The starting design is a 70-residue minibinder that lays two helices across a mostly loop-covered surface of its target, an S-adenosyl-L-methionine methyltransferase from Pseudomonadota.

Target sequence: MSRLDSMIRRLEAQRACLAAATEKVGALPGSFLELGLGNGRTYDHLRELAPDREIFVFERNPAAHPACTPSDEFLIEGDFTTTLAQKKGQLEASAVLAHCDIGSGVKERDLELARAISTDLDALLCDGAVVISDQVFDRKNWRPLSVPKTVEPGRYFMYLKV

Starting design: MTRREQIKVMESVLFEIRKFFRRNGLKGFNNKVRLRLRLRAMEYIDENPDASASDIKEFMYKALRELLAE

Co-folded model of the target and the binder:
Amino acid sequence: MSRLDSMIRRLEAQRACLAAATEKVGALPGSFLELGLGNGRTYDHLRELAPDREIFVFERNPAAHPACTPSDEFLIEGDFTTTLAQKKGQLEASAVLAHCDIGSGVKERDLELARAISTDLDALLCDGAVVISDQVFDRKNWRPLSVPKTVEPGRYFMYLKV
Amino acid sequence: MTRREQIKVMESVLFEIRKFFRRNGLKGFNNKVRLRLRLRAMEYIDENPDASASDIKEFMYKALRELLAE
């Protein structure tokens, strides 16, 4: 598989999982969290899927085009291990959907990051929230959900907070 | 009412206000006003752990009116 083909499959997985998660949360009250802005493609897509939702974006090094970047009030710049904890006073239990796009391509480092942020991310989620992630999370209160059939197994992960 | 339930009420109110303003083409509920309302509501919940859903809604609509009058 070429690097171009791999990117296409990743983007297809993201689009499919974001759509499925947005549909699953339905009318459940809550904000959305986007961990990792990148070039803003998934944030931009979430705005289209859920125009009435607040979307809080966590990003270490914002570098997306301005049209695909949230306003300053919704852009939380810094290391996830710091900023998730800092936002508890404002965002505790308020999110109904979280998308984690946190992978660096180094498997061990990515797993370590997922473990390190797991508790602080969970604290921002309401009961019944859906998590979509490029990384595996191992939390007893997050039940795995099936990803859409078009998503290659192990490429993306979905969870329901119970 | 638990804290998590109170926060759910807050989110429901924020969502309904945003929908109302968007549907009617109204501009007053911008990002700054919304985040200030969220902050006030969270502080109210912290200070009033026994607040009912109607207490939270009443507080938030009163706070919204004050914010829009600024």
């Amino acid at each position: 598989m070429s690097r171009l083909d791999s990117m296409i499959r990743r983007l297809e997985a993201q689009r499919a999982c974001l759509a499925a998660a947005t549909e699953k949360v339905g009318a459940l009250p809550g904000s959305f969290l986007e961990l990792g802005l990148g070039n803003g493609r998934t944030y931009d897509h979430l705005r289209e899927l859920a125009p009435d939702r607040e979307i809080f974006v966590f990003e270490r090094n914002p570098a997306a085009h301005p049209a695909c970047t949230p306003s300053d009030e919704f852009l939380i710049e810094g290391d996830f291990t710091t900023t998730l904890a800092q936002k508890k006073g404002q965002l505790e239990a308020s999110a109904v959907l979280a998308h984690c796009d946190i992978g660096s391509g180094v498997k061990e480092r990515d797993l370590e990051l997922a473990r390190a942020i797991s508790t602080d991310l969970d604290a921002l989620l309401c009961d019944g929230a859906v998590v979509i992630s490029d990384q595996v999370f191992d939390r007893k209160n997050w039940r795995p959900l099936s990803v859409p059939k078009t998503v290659e197994p192990g490429r993306y992960f979905m969870y329901l907070k119970v | 009412m638990t804290r998590r339930e109170q926060i759910k009420v807050m989110e429901s109110v924020l969502f309904e206000i945003r929908k109302f303003f968007r549907r009617n083409g109204l501009k007053g509920f911008n990002n700054k006003v919304r985040l200030r309302l969220r902050l006030r509501a969270m502080e109210y919940i912290d200070e009033n752990p026994d607040a009912s859903a109607s207490d939270i809604k009443e507080f938030m609509y009163k706070a919204l009116r004050e914010l829009l009058a600024e």

On the binder's first helix, Arg3 and Arg4 form salt bridges with target Glu92 and Asp127, respectively, and Ile7 rests on target Glu92, Ala93 and Ser94. Binder Lys8, Glu11 and Ser12 surround target Pro29, while binder Phe15, Arg18, Lys19 and Arg22 gather around target Asp52. From the second helix, Asn31, Arg34, Leu35 and Arg38 cover a patch that includes target Glu54, Phe56 and Phe74. Replacements are always in the binder. All structures and binding effects here are computed, and only experiments could confirm them.

With Glu11→Ala + Arg22→Leu + Asn31→Gln, predicted affinity falls sharply. Originally, Glu11 lies against target Pro29, Gly30 and Ser94, Arg22 pairs with target Asp52, and Asn31 hydrogen-bonds to target Ser71. The variant cannot be placed reliably, and any of these disturbances could contribute.

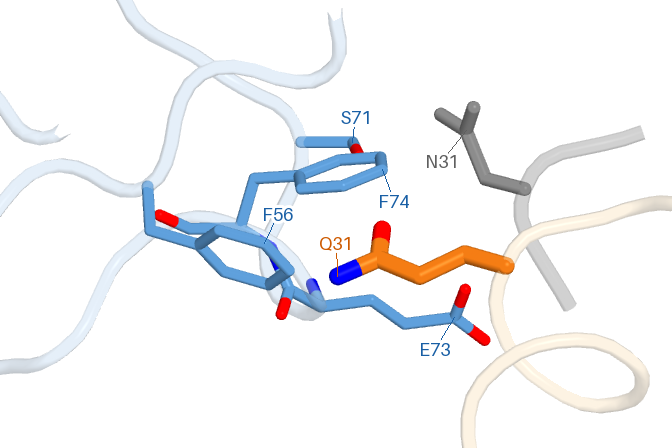
Asn31→Gln, with the old side chain in gray, the new one in orange, and target Phe56, Ser71, Glu73 and Phe74 in blue. Each close-up shows one of several predicted models, with close polar atoms joined by dashes; the discussion ignores those that don't recur across predictions.

Arg22→Leu alone comes out behind the starting design in the prediction. Leucine cannot keep the salt bridge to target Asp52, a plausible cost in this design, although the variant's own contacts are uncertain.

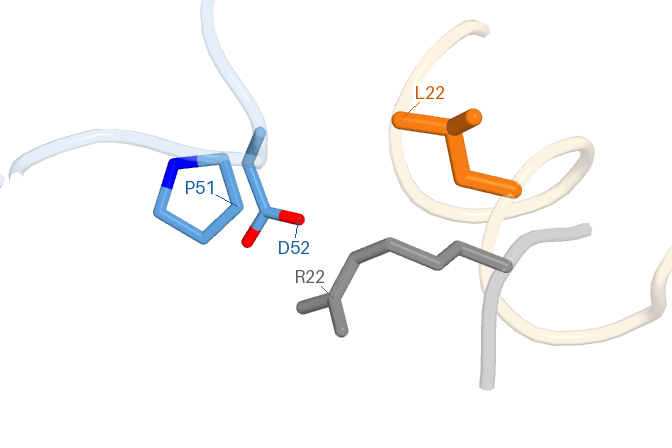
Arg22→Leu beside target Pro51 and Asp52.

Arg3→Glu + Lys32→Arg + Leu35→Glu is expected to reduce affinity greatly. Lys32 only grazes target Glu73, but Arg3 pairs with target Glu92, and Leu35 covers target Phe56, Glu73 and Phe74. No dependable arrangement emerges. The new glutamates may be repelled by the target's acids, and a charge would be costly to bury against its aromatic rings.

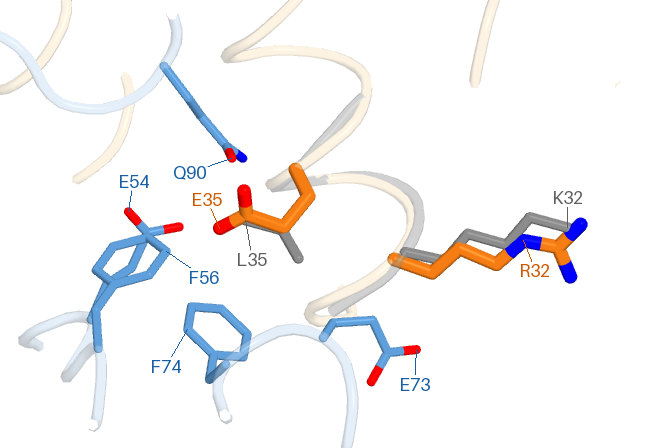
Leu35→Glu and Lys32→Arg, overlaid on the earlier pose, with target Glu54, Phe56, Glu73 and Phe74.

Arg34→Lys is predicted to be harmful. The arginine lies against target Phe74 and forms a salt bridge with target Glu54, whereas the variant's placement is unclear. Since lysine is also positive, charge alone apparently does not decide what suits this position.

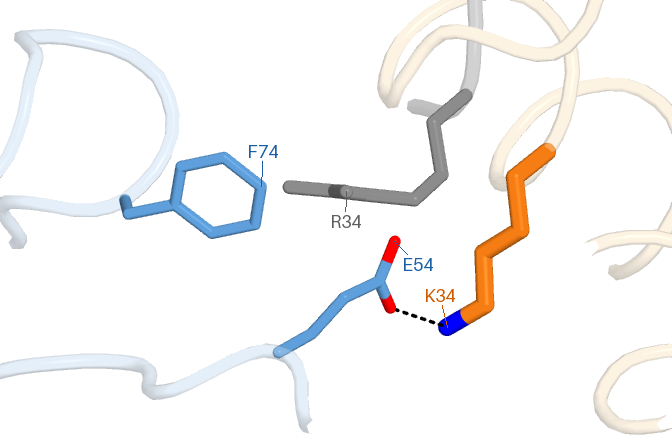
Arg34→Lys next to target Glu54 and Phe74.

Arg4→Lys comes out ahead in the prediction and becomes the best design so far. Lysine keeps the salt bridge to target Asp127, gives up contact with target Ala93, and sits near the like charge of target Lys161. Elsewhere, binder Phe15 reaches target Arg53, and binder Arg38 leaves target Gln90. These mixed shifts do not clearly explain the gain.

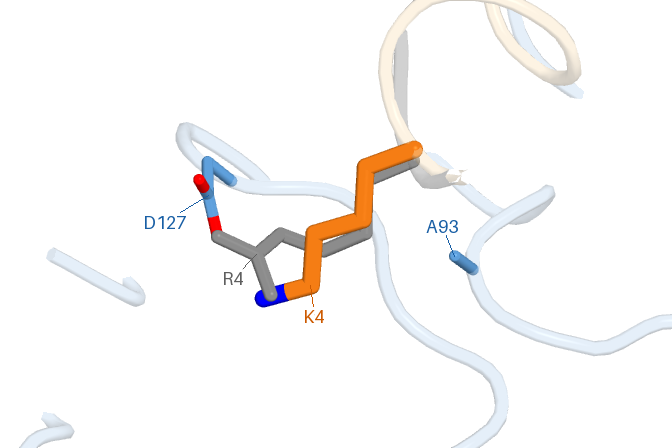
Arg4→Lys with target Ala93 and Asp127.

Lys4→Tyr + Lys8→Tyr + Phe15→Asp makes predicted affinity fall steeply, with no trustworthy complex. Tyrosine cannot reproduce Lys4's salt bridge to target Asp127, and it adds bulk where Lys8 meets target Pro29. Phe15 rests on target Asp52 and Arg53, so aspartate there would remove a broad surface and might set acid against acid.

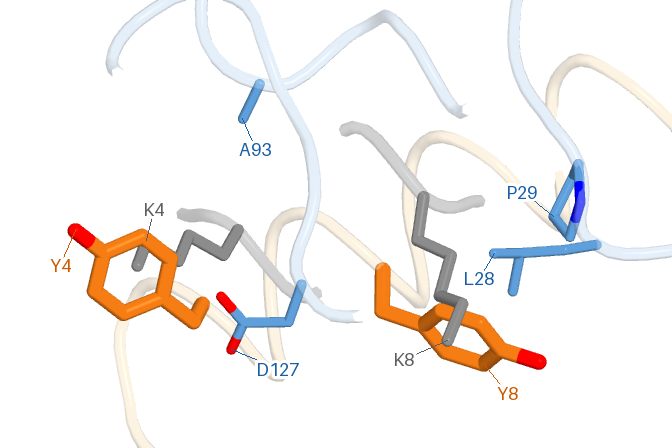
Lys4→Tyr and Lys8→Tyr near target Leu28, Pro29, Ala93 and Asp127.

Phe15→His + Asn31→Ser lands far behind in the prediction. Histidine offers a smaller, more polar ring to target Asp52 and Arg53, and serine may be too short to keep Asn31's hydrogen bond to target Ser71. The new contacts are unresolved, and the two effects cannot be separated.

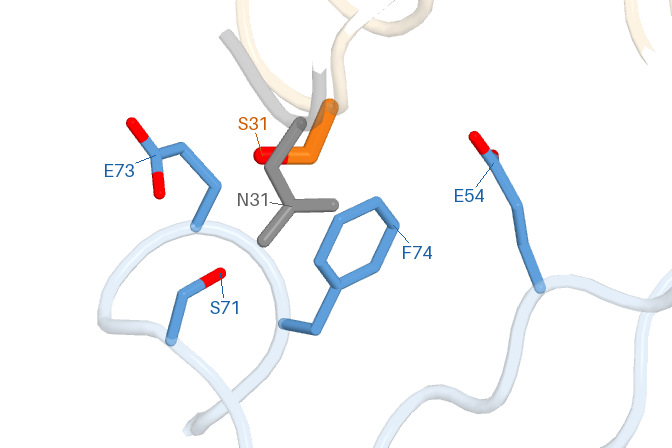
Asn31→Ser among target Glu54, Ser71, Glu73 and Phe74.

Arg18→Glu + Asn31→Thr is predicted to be very harmful, and the binder's position is left in doubt. Arg18 donates hydrogen bonds to the backbone of target Pro51 and Asp52. Glutamate cannot do this, and it brings negative charge to an acidic loop. Threonine may also disrupt Asn31's contacts with target Ser71 and Phe74.

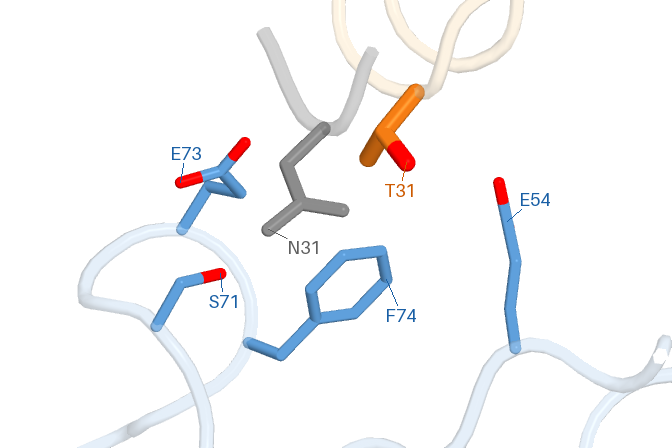
Asn31→Thr with target Glu54, Ser71, Glu73 and Phe74.

Glu11→Ala by itself is expected to reduce affinity markedly. Glutamate spans target Pro29, Gly30 and Ser94, a surface that a methyl group can hardly cover. The variant finds no convincing fit, suggesting that this design leans on those contacts.

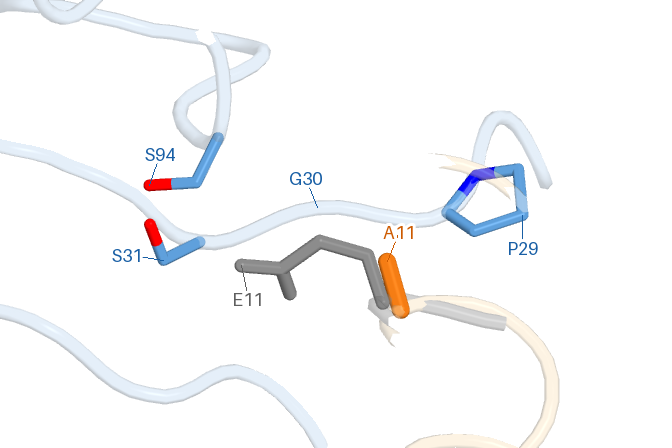
Glu11→Ala facing target Pro29, Gly30, Ser31 and Ser94.

With Arg22→Ile + Met42→Tyr, predicted affinity rises sharply, and both replacements are carried forward. Met42, on the second helix, only brushes target Gly89 and Gln90. Tyrosine settles against target Gln90 and Leu91 and hydrogen-bonds to the backbone of target Glu92, so its ring and hydroxyl both appear to suit this loop. Ile22 still touches target Asp52, without the salt bridge. Binder Glu11 and Arg38 gain hydrogen bonds to target Ser94, which binder Ile7 no longer touches.

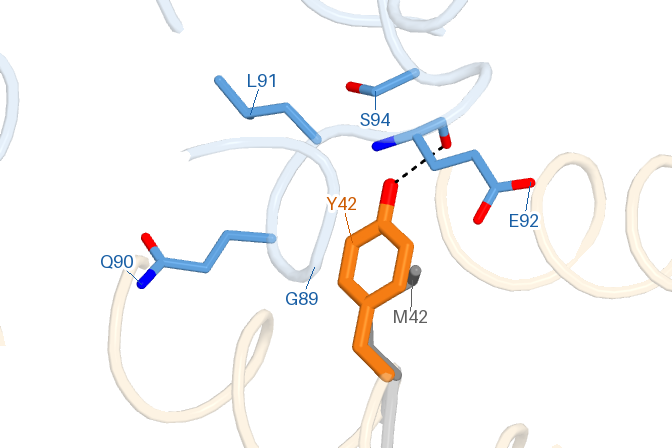
Met42→Tyr beside target Gly89, Gln90, Leu91, Glu92 and Ser94.

The reversal Tyr42→Met comes out far behind in the prediction. Without the ring against target Gln90 and Leu91 or the hydrogen bond to target Glu92, the binder has no well-defined placement. Because Ile22 stays, this variant isolates the tyrosine and points to it as the main source of the preceding gain.

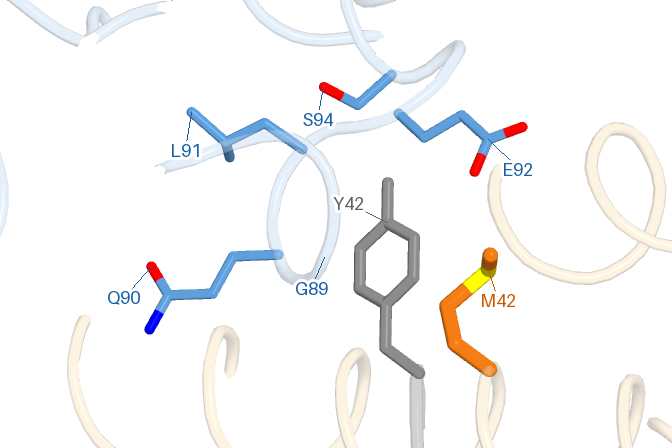
Tyr42→Met beside target Gly89, Gln90, Leu91, Glu92 and Ser94.

Ile22→Tyr + Arg34→Lys + Tyr42→Met is expected to reduce affinity severely. It puts a bulky ring by target Asp52, alters the partner of target Glu54, and removes the tyrosine from the target's Gln90 loop. The resulting geometry is uncertain, but the latter two replacements are each unfavorable alone, so Tyr22 need not be responsible.

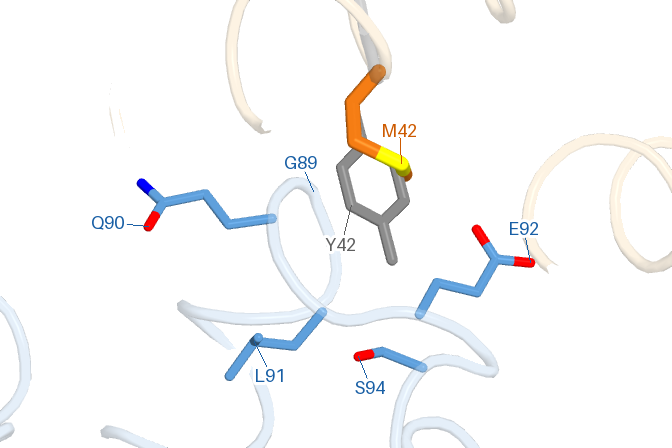
Tyr42→Met, overlaid on the earlier pose, with target Gly89, Gln90, Leu91, Glu92 and Ser94.

For Ile7→His + Lys32→His + Tyr42→Asn, predicted affinity falls a long way, and no credible pose results. Ile7 normally rests on target Glu92 and Ala93, and Lys32 on target Glu73, where histidine rings may fit less well. Asparagine can form hydrogen bonds but probably lacks tyrosine's reach to the target's Glu92 backbone.

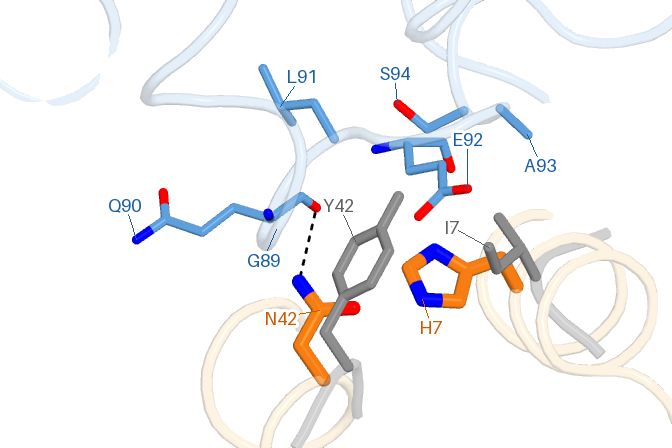
Tyr42→Asn and Ile7→His along target Gly89 through Ser94.

Arg3→Leu + Ile7→Arg + Arg34→Met is predicted to be highly harmful, and the binder adopts a different pose. Leu3 loses the salt bridge to target Glu92 and finds no lasting partner. Arg7 leaves target Glu92 and Ala93 to skim target Asp72, and Met34 keeps only faint contact with target Glu54. Losing two charge pairs and a nonpolar contact together may be what dislodges the helices.

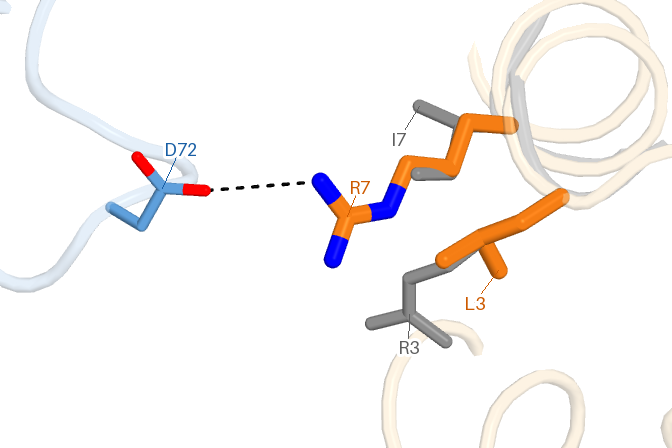
Ile7→Arg and Arg3→Leu, with the old binder overlaid on the new pose and target Asp72 drawn.

Ser12→Ala + Asn31→Glu + Arg34→Val is predicted to be harmless but no real help, and is not kept. The new side chains still touch target Pro29, Phe74 and Glu54, respectively, but lose the hydrogen bond to target Ser71 and the salt bridge to target Glu54. Binder Glu11's hydrogen bond to target Ser94 is among further losses. New contacts may compensate, as binder Phe15 reaches target Ala27 and Pro29, and binder Arg18 reaches target Glu54.

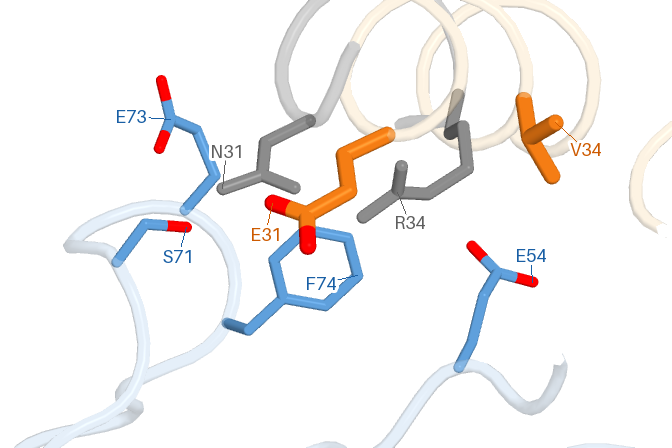
Asn31→Glu and Arg34→Val near target Glu54, Ser71, Glu73 and Phe74.

Ser12→Ile + Arg38→Gln + Leu39→Ser trails far behind in the prediction, with no reliable structure for the complex. Arg38 pairs with target Glu54, lies on target Phe56 and Leu91, and hydrogen-bonds to target Ser94, a combination that the shorter, neutral glutamine is unlikely to match. Crowding at target Pro29 or loss of Leu39's contact with target Gln90 could also matter.

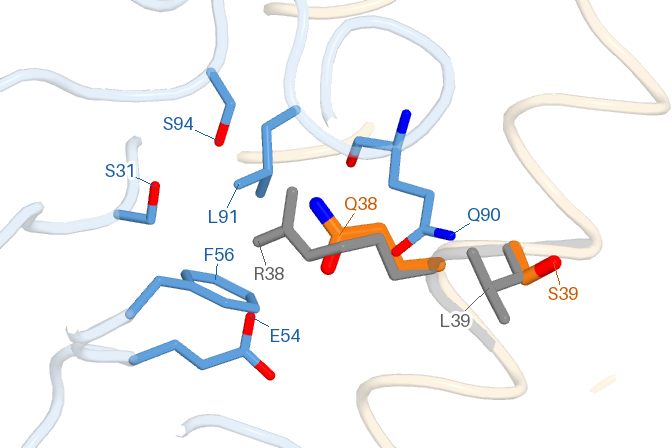
Arg38→Gln and Leu39→Ser, overlaid on the earlier pose, with target Glu54, Phe56, Gln90, Leu91 and Ser94.

Lys8→Met + Glu11→Ala + Ile22→Leu is expected to enhance affinity and becomes the best design so far. Where Lys8 only skims target Leu28 and Pro29, methionine lies against target Pro29 and Cys126, a plausible nonpolar match. Leu22 stays on target Asp52. Ala11 loses the hydrogen bond to target Ser94 and scarcely meets the target, yet binder Ile7 regains target Ser94, Phe15 reaches target Pro29, and Tyr42 hydrogen-bonds to the backbone of target Leu91. Ala11 and Leu22 are each unfavorable in earlier designs, so support from Tyr42 or Met8 may be what makes them acceptable here.

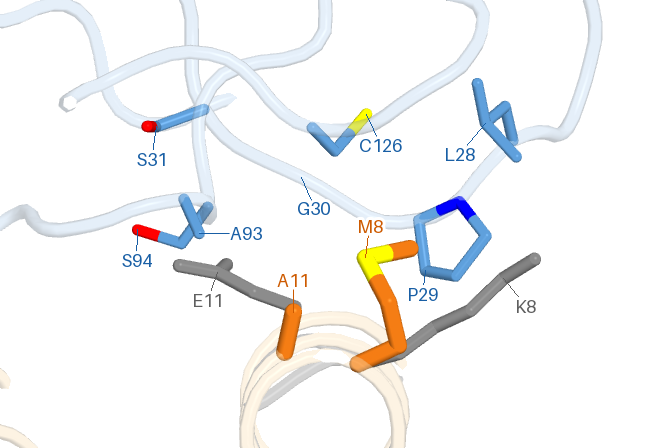
Glu11→Ala and Lys8→Met with target Leu28, Pro29, Gly30, Ser94 and Cys126.

Lys27→Leu + Gly28→Glu + Leu39→Phe is predicted to be helpful, and all three are kept. Positions 27 and 28 make no persistent contact with the target before or after, and position 39 remains at the fringe of target Gln90. Binder Arg18 gains contact with target Arg53 and Glu54, including a hydrogen bond to the former's backbone, while binder Arg38 loses its salt bridge to target Glu54. The replaced residues' contacts do not explain the result, though removing glycine may steady the second helix.

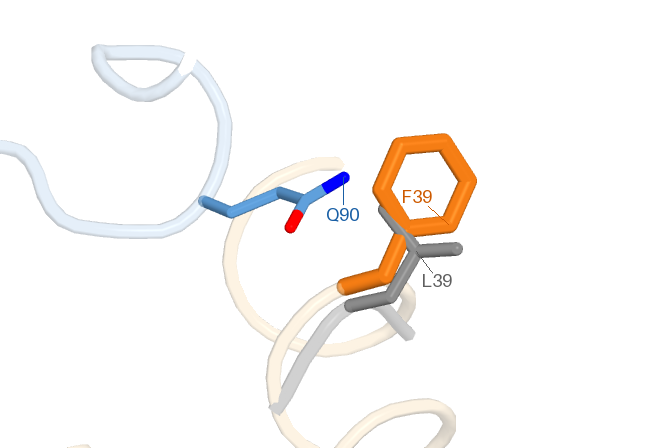
Leu39→Phe next to target Gln90.

With Glu28→Asp + Arg34→Met + Tyr42→Met, predicted affinity falls. Position 28 stays clear of the target, and Met34 gives up the salt bridge to target Glu54. Met42 retains only target Gln90, losing tyrosine's hydrogen bonds to target Leu91, Glu92 and Ser94. Binder Arg38 takes over from Arg18 in pairing with target Glu54, apparently without making up the loss. The earlier single reversal makes the missing tyrosine a likely contributor.

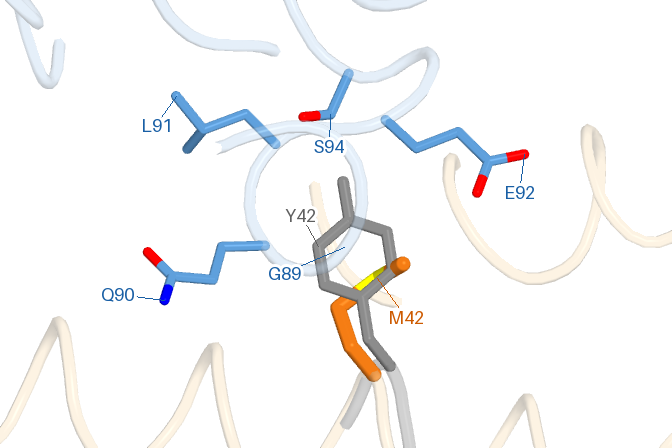
Tyr42→Met with target Gly89, Gln90, Leu91, Glu92 and Ser94.

The best design overall carries Arg4→Lys + Lys8→Met + Glu11→Ala + Arg22→Leu + Lys27→Leu + Gly28→Glu + Leu39→Phe + Met42→Tyr. It comes out far ahead of the start in the prediction, and its interface is modelled with confidence.

Final design: MTRKEQIMVMASVLFEIRKFFLRNGLLEFNNKVRLRLRFRAYEYIDENPDASASDIKEFMYKALRELLAE

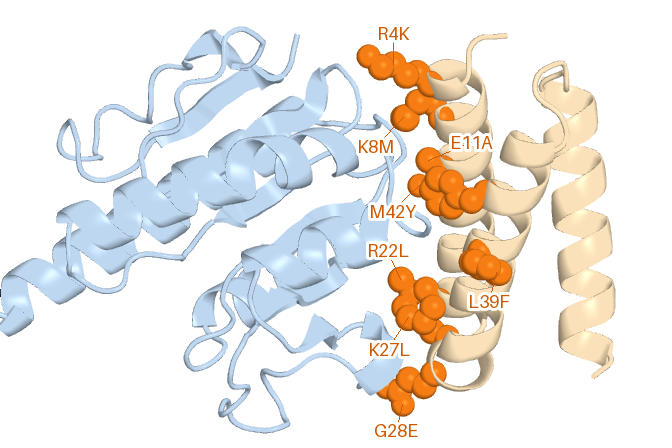
The whole final complex, with the target in pale blue, the binder in pale orange, and side chains that differ from the start as orange spheres.

Against this target, the predictions most clearly favor tyrosine at binder position 42, where a ring can lie along the target's Gln90 to Ser94 loop while a hydroxyl hydrogen-bonds to it. They also favor positive side chains facing the target's acids: Arg3 at target Glu92, Lys4 at target Asp127, and Arg18 and Arg34 at target Glu54, with Arg18 also holding the neighboring backbone. Binder Arg38 spans target Phe56, Leu91 and Ser94. Nonpolar residues fill in the rest, with Ile7 on target Ala93, Met8 and Phe15 around target Pro29, and Leu35 on target Phe56 and Phe74. Most of these preferences are inferred from combined replacements and are less certain than the tyrosine.

The predictions argue against giving up that tyrosine, shortening Arg38, using lysine at position 34, or placing acids at positions 3, 15, 18 and 35, all near target carboxylates. The polar contacts of Asn31 and Arg34 are dispensable in one combination, and Ala11 and Leu22 fare well only once the interface has gained support elsewhere, so these positions are best judged in the context of the whole design.